A tryptophan on a helix marks this site on lipoprotein Spr from Vibrionaceae, where an antibody Fv also meets a stretch rich in lysine and arginine.

Target: MYQFYNEWEGTPYRLGGTKKSGIDCSAFVQKAFVEAYKMSLPRTTRQQSKQGVEMSWSDAQQGDLVFFKTKRSTYHVGIYLGNKQFMHASTSKGVIISRIDNPYWASKFWQVRRVTM

Starting Fv: VH: QVQLVQSGGEVKKPGASVKVSCKASGYSFEDDTISWVRQAPGQGLEWMGWIIVPFGAINYEQKFQGRVTMTTDTSTGTAYMELRSLTSDDTAVYYCARSPGGRGGRRLGGAMDVWGQGTTVTVSS VL: DIQLTQSPDSLAVSLGERATINCKSSQSLDEYEDEGDGLAWYQQKPGQPPKLLIYWASTRASGVPDRFSGSGSGTDFTLTISSLQAEDVAVYYCQQYDGLPTTFGGGTKVDIK

Folding the sequences together gives this model.
């Protein structure tokens, strides 16, 4: 995951984007799973939110998907890295690592999903 | 029975501090958001801040930034709010309230379904 | 910050008649989609803590009588008491949790005419 992150870090956000010129949150997760785990995930955040098994936050592990309810018509997804960190394509900052205990992200937290069984 | 039980009323002098406790009874609050809301005599409700317990994430309302500290002790199921440098304008009933959390995200968002009974703090010179 | 303006400040309604309370937001409450708008209504009787009536603008909380309903979206929200009962004499508050800080309206006192 960190090797994948280093390749994509700073890539700007683009709704519907799938490329280094711009990528959205679910496409970033999709590409990370293809490259790191050779797994295909659905294209949209809403579809991804239904994959795998729902986990409690206390059981979250590196590689789990973390979901947020942020804006109208927009759910948000990232990949948990441990230590309360997740990587994602942020709408304001592009591909970055953020903290789930940041008050903004904590207040928008929805669920954790484990898809790598 | 799900309850939030607060500490008793207090009389304070200007410049003092107050620390109000809020104990969860009948459930575990480890997935909750705990808000603190005050109400001065004859006035409306004023949100002071919250702590999102599972993450330890805190937001203080700007008016209280620097004067308030919100903490939890999950081993006892108790939330605390300390307000420092009291003035007569801080005379109010102080409530704790929960917004329930859980699997699948926040069920009520920031709405508060269980409230403590309130703690009256009187600040007089 | 998002300001909530309630109207009227006070309201007198005959028993069995409809009471209508308005809450207007300074900006659209559109952060959430699937649950509804981040707006709640509370009832507060003298000497008691507030009691949650409505959340997500229109969802009735558990144990709240059917005569209470919430409606509206965006900037304009309404609490309706379809047939006022004696026990409904209280102050009513709206709250937005669409943005931080969460804020309350100024309250509406409901009395029997």

All structures and binding outcomes here are computed predictions, not measurements. Binder residues carry H: or L: for the heavy or light chain, target residues have no prefix, and numbering is sequential along each chain. Each step edits the incumbent, the best design so far, and only improvements carry forward.

Is H:N59→G + L:Y32→F + L:E33→D better, worse or a tie? H:N59 grazes P103, L:Y32 grazes K69, and L:E33 hydrogen-bonds to S73. The prediction is far better, and all three edits carry forward. In a shifted pose, L:F32 lies against K69 and Y75, while H:G59 skims P103 and L:D33 skims R46. The ring's new packing may help, but no edit can claim the gain alone.

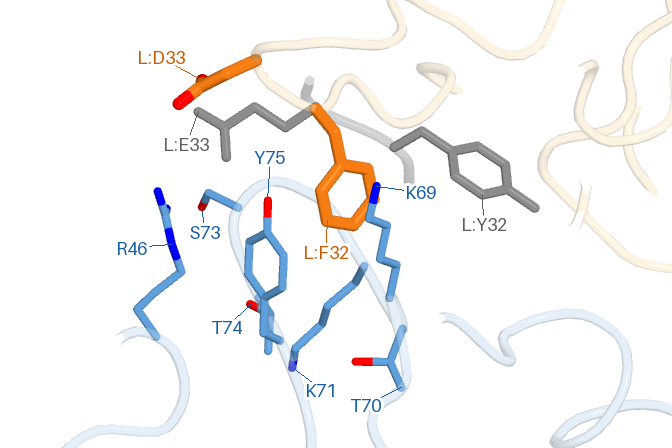
L:Y32→F and L:E33→D near R46, K69 and Y75, with old side chains gray, new ones orange and target residues blue. These views use one predicted model apiece and draw its polar contacts as dashes; the text counts only contacts that most of the models share.

Will H:R106→Y + L:L29→G + L:F32→G bind worse? H:R106 bonds to the S107 backbone, L:L29 brushes R72, and L:F32 rests on K69 and Y75. No, predicted binding is about equal, so the incumbent stands. Neither glycine holds a contact, but the pose moves, H:Y106 leans on S107 and L:E31 bonds to T91, perhaps compensating.

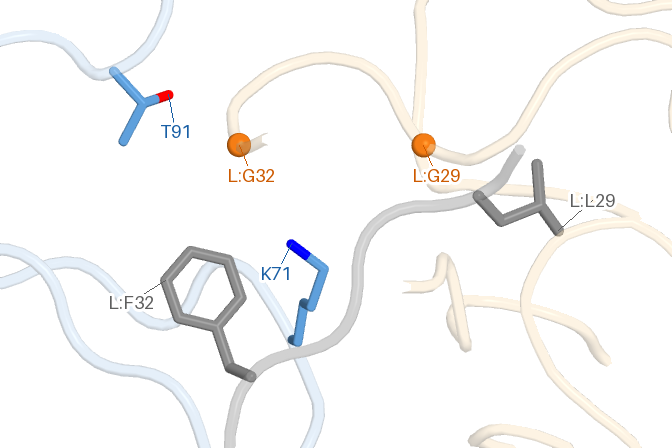
L:F32→G and L:L29→G, with K71 and T91.

Would you regret ordering H:P54→V + L:D30→E + L:E31→Q? The H:P54 backbone bonds to W57, L:D30 meets R72, and L:E31 skims R72 and S73. Probably, as predicted binding worsens. H:V54 sits against W57 and S58 in a shifted pose, L:E30 keeps R72, and L:Q31 disengages. Removing an acid beside the basic stretch may contribute.

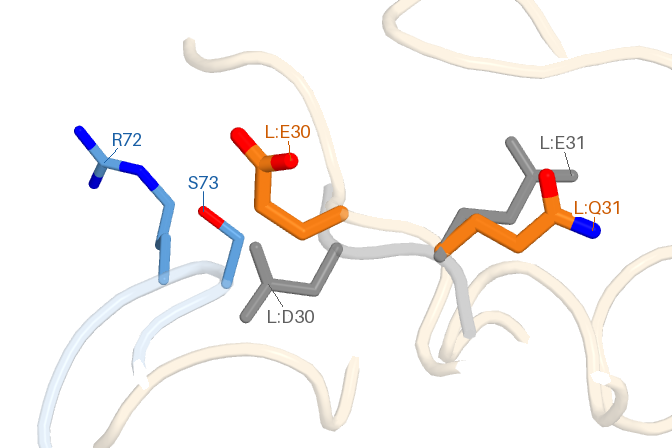
L:D30→E and L:E31→Q beside R72 and S73.

Imagine H:F55→W + L:P101→T: how would affinity compare? H:F55, in CDR-H2, nestles among W57, I100, D101, A106 and F109, while L:P101 has no lasting contact. Predicted affinity is far higher, making this the incumbent. H:W55 keeps those partners except A106, and CDR-H1 gains hydrogen bonds from H:E30 to S58 and from H:D31 to the W57 backbone. L:T101 stays unengaged, so the larger ring seems the likelier cause.

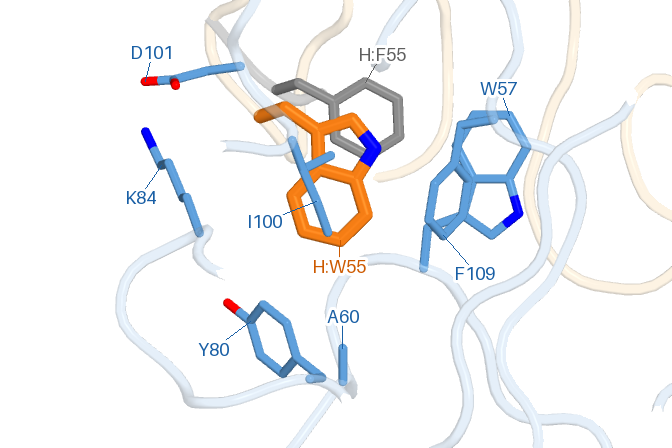
H:F55→W among W57, K84, I100, D101 and F109.

What happens to affinity with H:R106→V + L:E31→R? H:R106, in CDR-H3, now lies on W57 and bonds to the A106 and F109 backbones; L:E31 pairs backbones with R72. Modelled affinity falls sharply. Valine holds none of the arginine's contacts, and L:R31 gains bonds to K71 and S73 but brings positive charge close to K69. Both lost anchoring and repulsion are plausible.

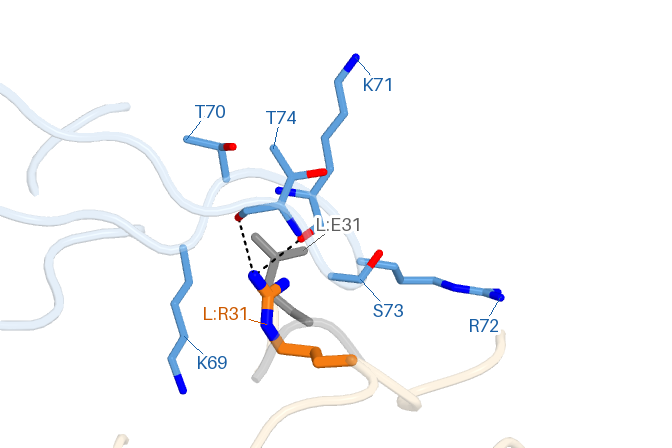
L:E31→R beside K69, K71, R72 and S73.

Would you tag H:G101→D + L:F32→L better, worse or tied? H:G101 grazes W57, and L:F32 now lacks a stable partner. The variant is predicted to be far worse. The pose moves, H:D101 finds no partner, L:L32 only brushes T70 and K108, and CDR-H1 loses bonds to W57 and S58. CDR-H3 may need glycine's compactness here.

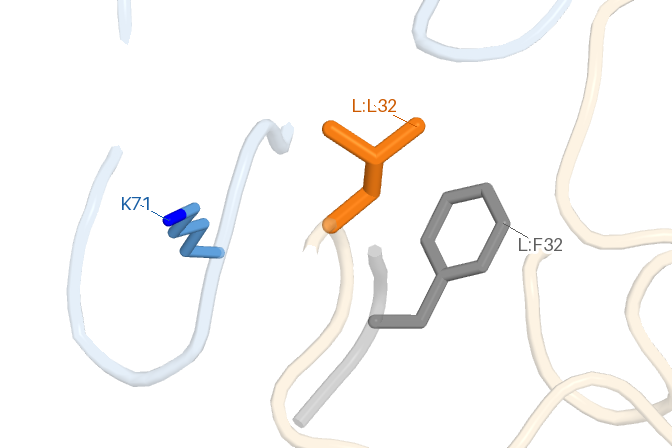
L:F32→L, with K71.

Is the reversal H:W55→F going to bind worse? The tryptophan touches W57, I100, D101 and F109. Yes, far worse by prediction. Phenylalanine reaches the same residues plus A106, yet CDR-H1 bonds to W57 and S58 disappear. This isolates the tryptophan's value: its broader ring probably seats the heavy chain so that the neighboring loop can engage.

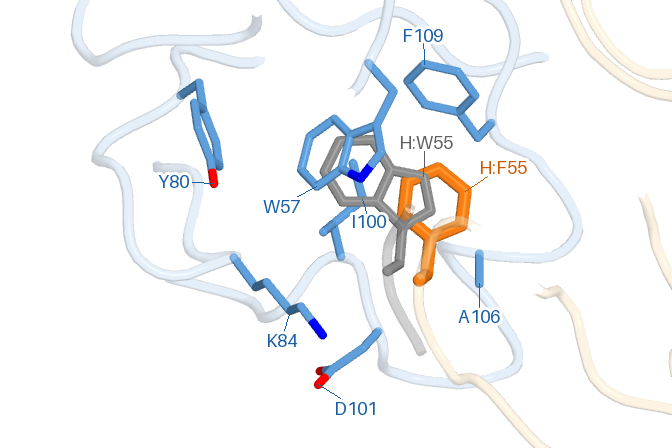
H:W55→F among W57, I100, D101, A106 and F109.

Is H:G101→F, replacing the glycine that skims W57, an order you would regret? Probably, since expected binding is much weaker. The ring merely brushes A106 and S107, and H:E30 and H:D31 lose contacts along S56 to S58. As with aspartate, a side chain here seems to disturb the heavy chain's fit.

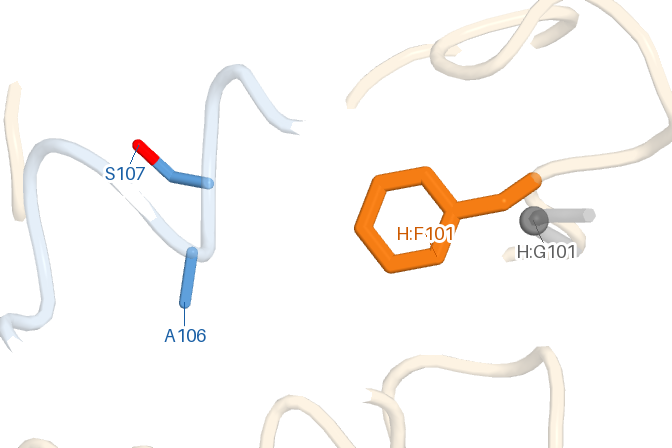
H:G101→F near A106 and S107.

Picture H:D31→E + H:G102→D: where would affinity land? H:D31 rests on S56 and bonds to W57 and S58, and the H:G102 backbone bonds to W57. Computed affinity is lower. H:E31 only grazes W57, and H:D102 lets go. Glutamate preserves the charge, so length may matter, though losing the glycine could equally be responsible.

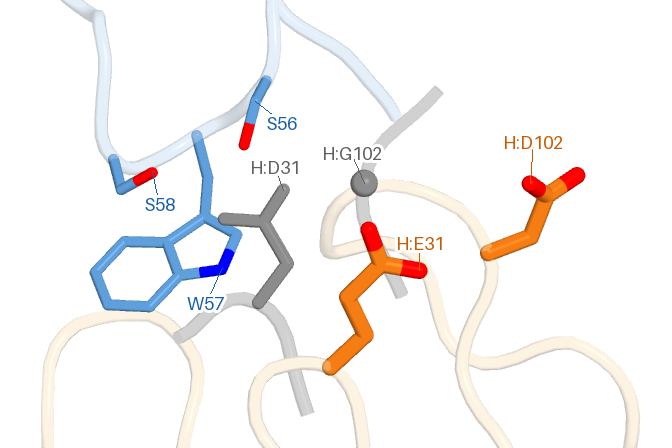
H:D31→E and H:G102→D beside S56, W57 and S58.

What does H:D31→Y + H:R106→N do to affinity? H:D31 grips S56 to S58, and H:R106 spans W57, A106 and F109. Predicted affinity falls. In a shifted pose, H:Y31 lies against W57 without the aspartate's hydrogen bonds, and H:N106 only skims K69, S107 and K108. H:E30 finds new bonds to S56 and W57, but these apparently cannot replace two polar anchors.

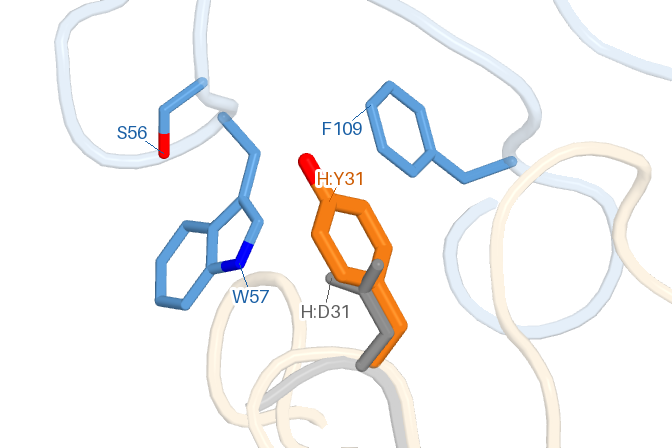
H:D31→Y, with S56, W57 and F109.

Does H:G102→N + L:D33→S count as better, worse or a tie? H:G102 has its bond to W57, while L:D33 just reaches R72. The computed verdict is far worse. H:N102 loses the bond and skims S56 and W57, and L:S33 lightly touches R72 and S73. Both replacements of this glycine suggest that a close approach to W57 leaves little room for a side chain.

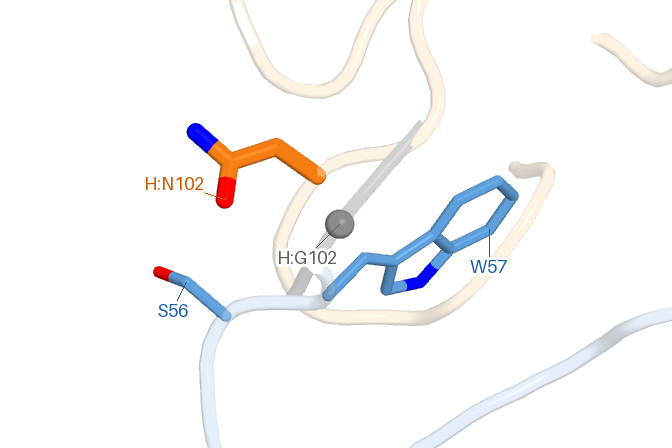
H:G102→N beside S56 and W57.

Will H:P54→F + H:G104→S + L:F32→Y bind worse? H:P54 rests on W57 and S58, the H:G104 backbone bonds to E54, and L:F32 is unengaged. Yes, predicted binding is much weaker. The pose changes: H:F54 keeps only W57, H:S104 leaves E54 to brush F109 and W110, and L:Y32 bonds to K108. CDR-H1 also loses bonds, so a displaced heavy chain probably outweighs the tyrosine's gain.

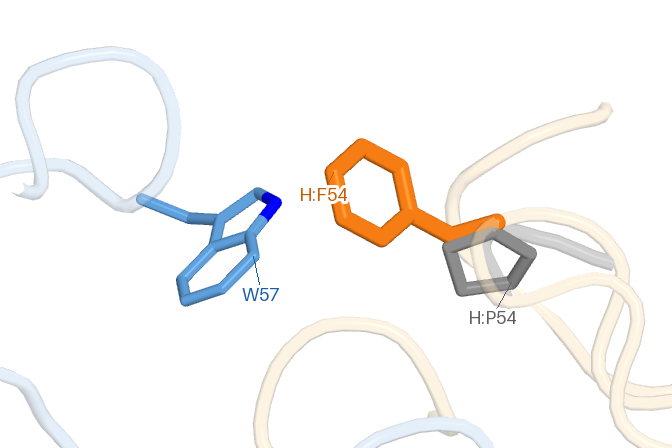
H:P54→F beside W57.

Would ordering H:R106→K + L:L100→Y bring regret? H:R106 holds W57, A106 and F109, while L:L100, in CDR-L3, grazes P103, Y104 and S107. Probably, because modelled binding weakens. The lysine settles on no partner, and L:Y100 merely brushes S107. Charge alone seems insufficient: arginine's flat, branched tip can donate hydrogen bonds over a span that lysine cannot cover.

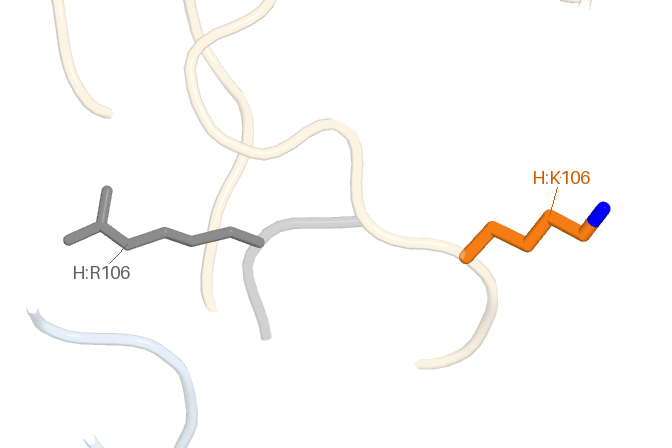
H:R106→K, with no target residue close enough to be drawn.

Suppose the incumbent carries H:R106→A + L:D34→M: how would affinity compare? H:R106 has the same three partners, and L:D34 forms a salt bridge with R46, touches S73 and bonds to Y75. Expected affinity is far lower. H:A106 only grazes W110, and L:M34 disengages, although L:D33 takes over the bond to Y75. Each edit swaps a well-connected charged residue for a nonpolar one, so either could explain the drop.

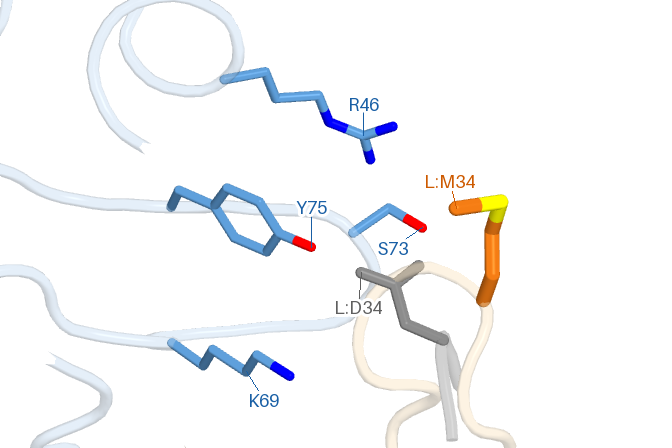
L:D34→M, with R46, K69, S73 and Y75.

How does affinity respond to H:G59→N, which restores the starting residue in CDR-H2? The glycine has no lasting contact with the target. Predicted affinity rises, and this becomes the incumbent. The asparagine has no stable partner either, so the contacts do not explain the gain. An edit that arrives in a winning group can evidently be worth retesting alone.

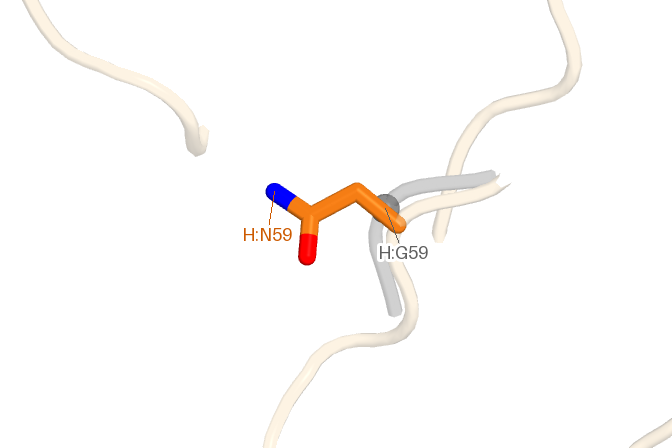
H:G59→N, with no target residue near enough to appear.

Better, worse or tied: where does H:P54→F + H:W55→L belong? H:P54 sits on W57 and S58, and H:W55 lies among W57, I100, D101 and F109. The prediction is far worse. H:F54 keeps the proline's partners, but H:L55 rests only against I100 and A106, while retaining a backbone bond to K84. Leucine is probably too small to cover this patch, though the added bulk next door may share the blame.

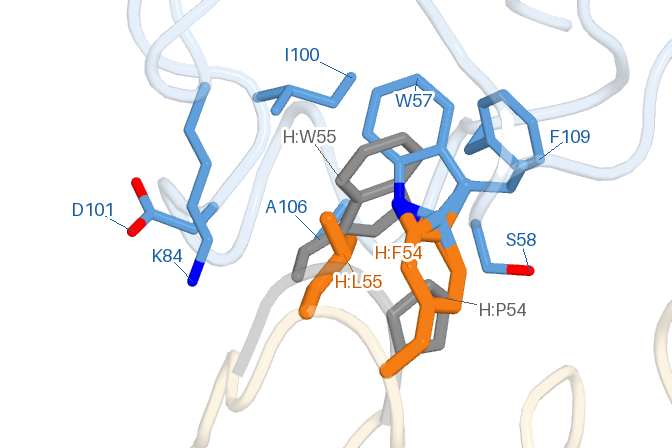
H:W55→L and H:P54→F, with W57, S58, I100, A106 and F109.

Is H:G104→H + L:F32→W going to bind worse? H:G104 bonds to E54 through its backbone, and L:F32 skims S73. Yes, computed binding is weaker. H:H104 preserves the bond, and L:W32 only brushes S73 and S107, so the contacts offer no clear reason.

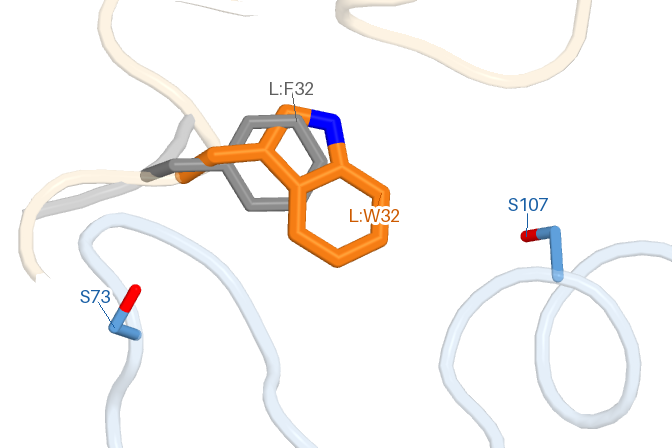
L:F32→W near S73 and S107.

The best design overall carries H:F55→W + L:Y32→F + L:E33→D + L:P101→T, with H:N59 restored. It is predicted to bind far better than the start, and its interface is modelled with confidence.

Final Fv: VH: QVQLVQSGGEVKKPGASVKVSCKASGYSFEDDTISWVRQAPGQGLEWMGWIIVPWGAINYEQKFQGRVTMTTDTSTGTAYMELRSLTSDDTAVYYCARSPGGRGGRRLGGAMDVWGQGTTVTVSS VL: DIQLTQSPDSLAVSLGERATINCKSSQSLDEFDDEGDGLAWYQQKPGQPPKLLIYWASTRASGVPDRFSGSGSGTDFTLTISSLQAEDVAVYYCQQYDGLTTTFGGGTKVDIK

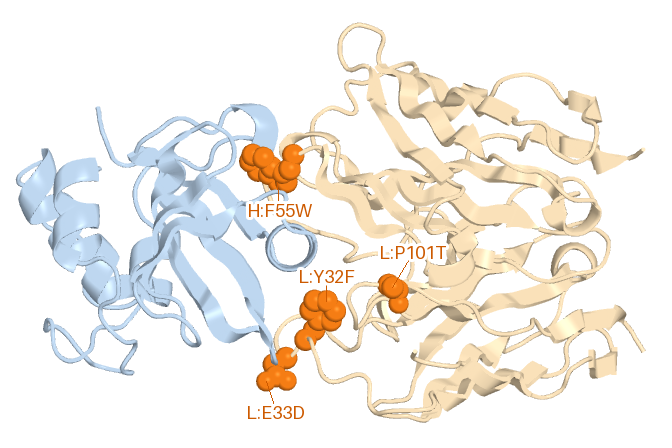
The final complex, with the target pale blue, the binder pale orange and side chains that differ from the start as orange spheres.

The predictions favor a binder that surrounds W57 with all three heavy-chain loops. The clearest preference is tryptophan at H:55, covering W57, I100, D101 and F109, where even phenylalanine falls well short. Glycine at H:101 also has support from a single edit. Grouped edits point, less firmly, to a short acid at H:31 for bonding to W57 and S58, arginine at H:106 for the A106 and F109 backbones, a compact proline at H:54, and glycines at H:102 and H:104 that bring the backbone up to W57 and E54.

On the light chain, the models favor an acidic CDR-L1, with L:D30, L:E31, L:D34 and L:E35 forming salt bridges across K69, K71, R72 and K108. They argue against adding positive charge or removing acids there, shrinking the H:55 ring, shortening H:R106, and putting side chains on the CDR-H3 glycines at H:101, H:102 and H:104.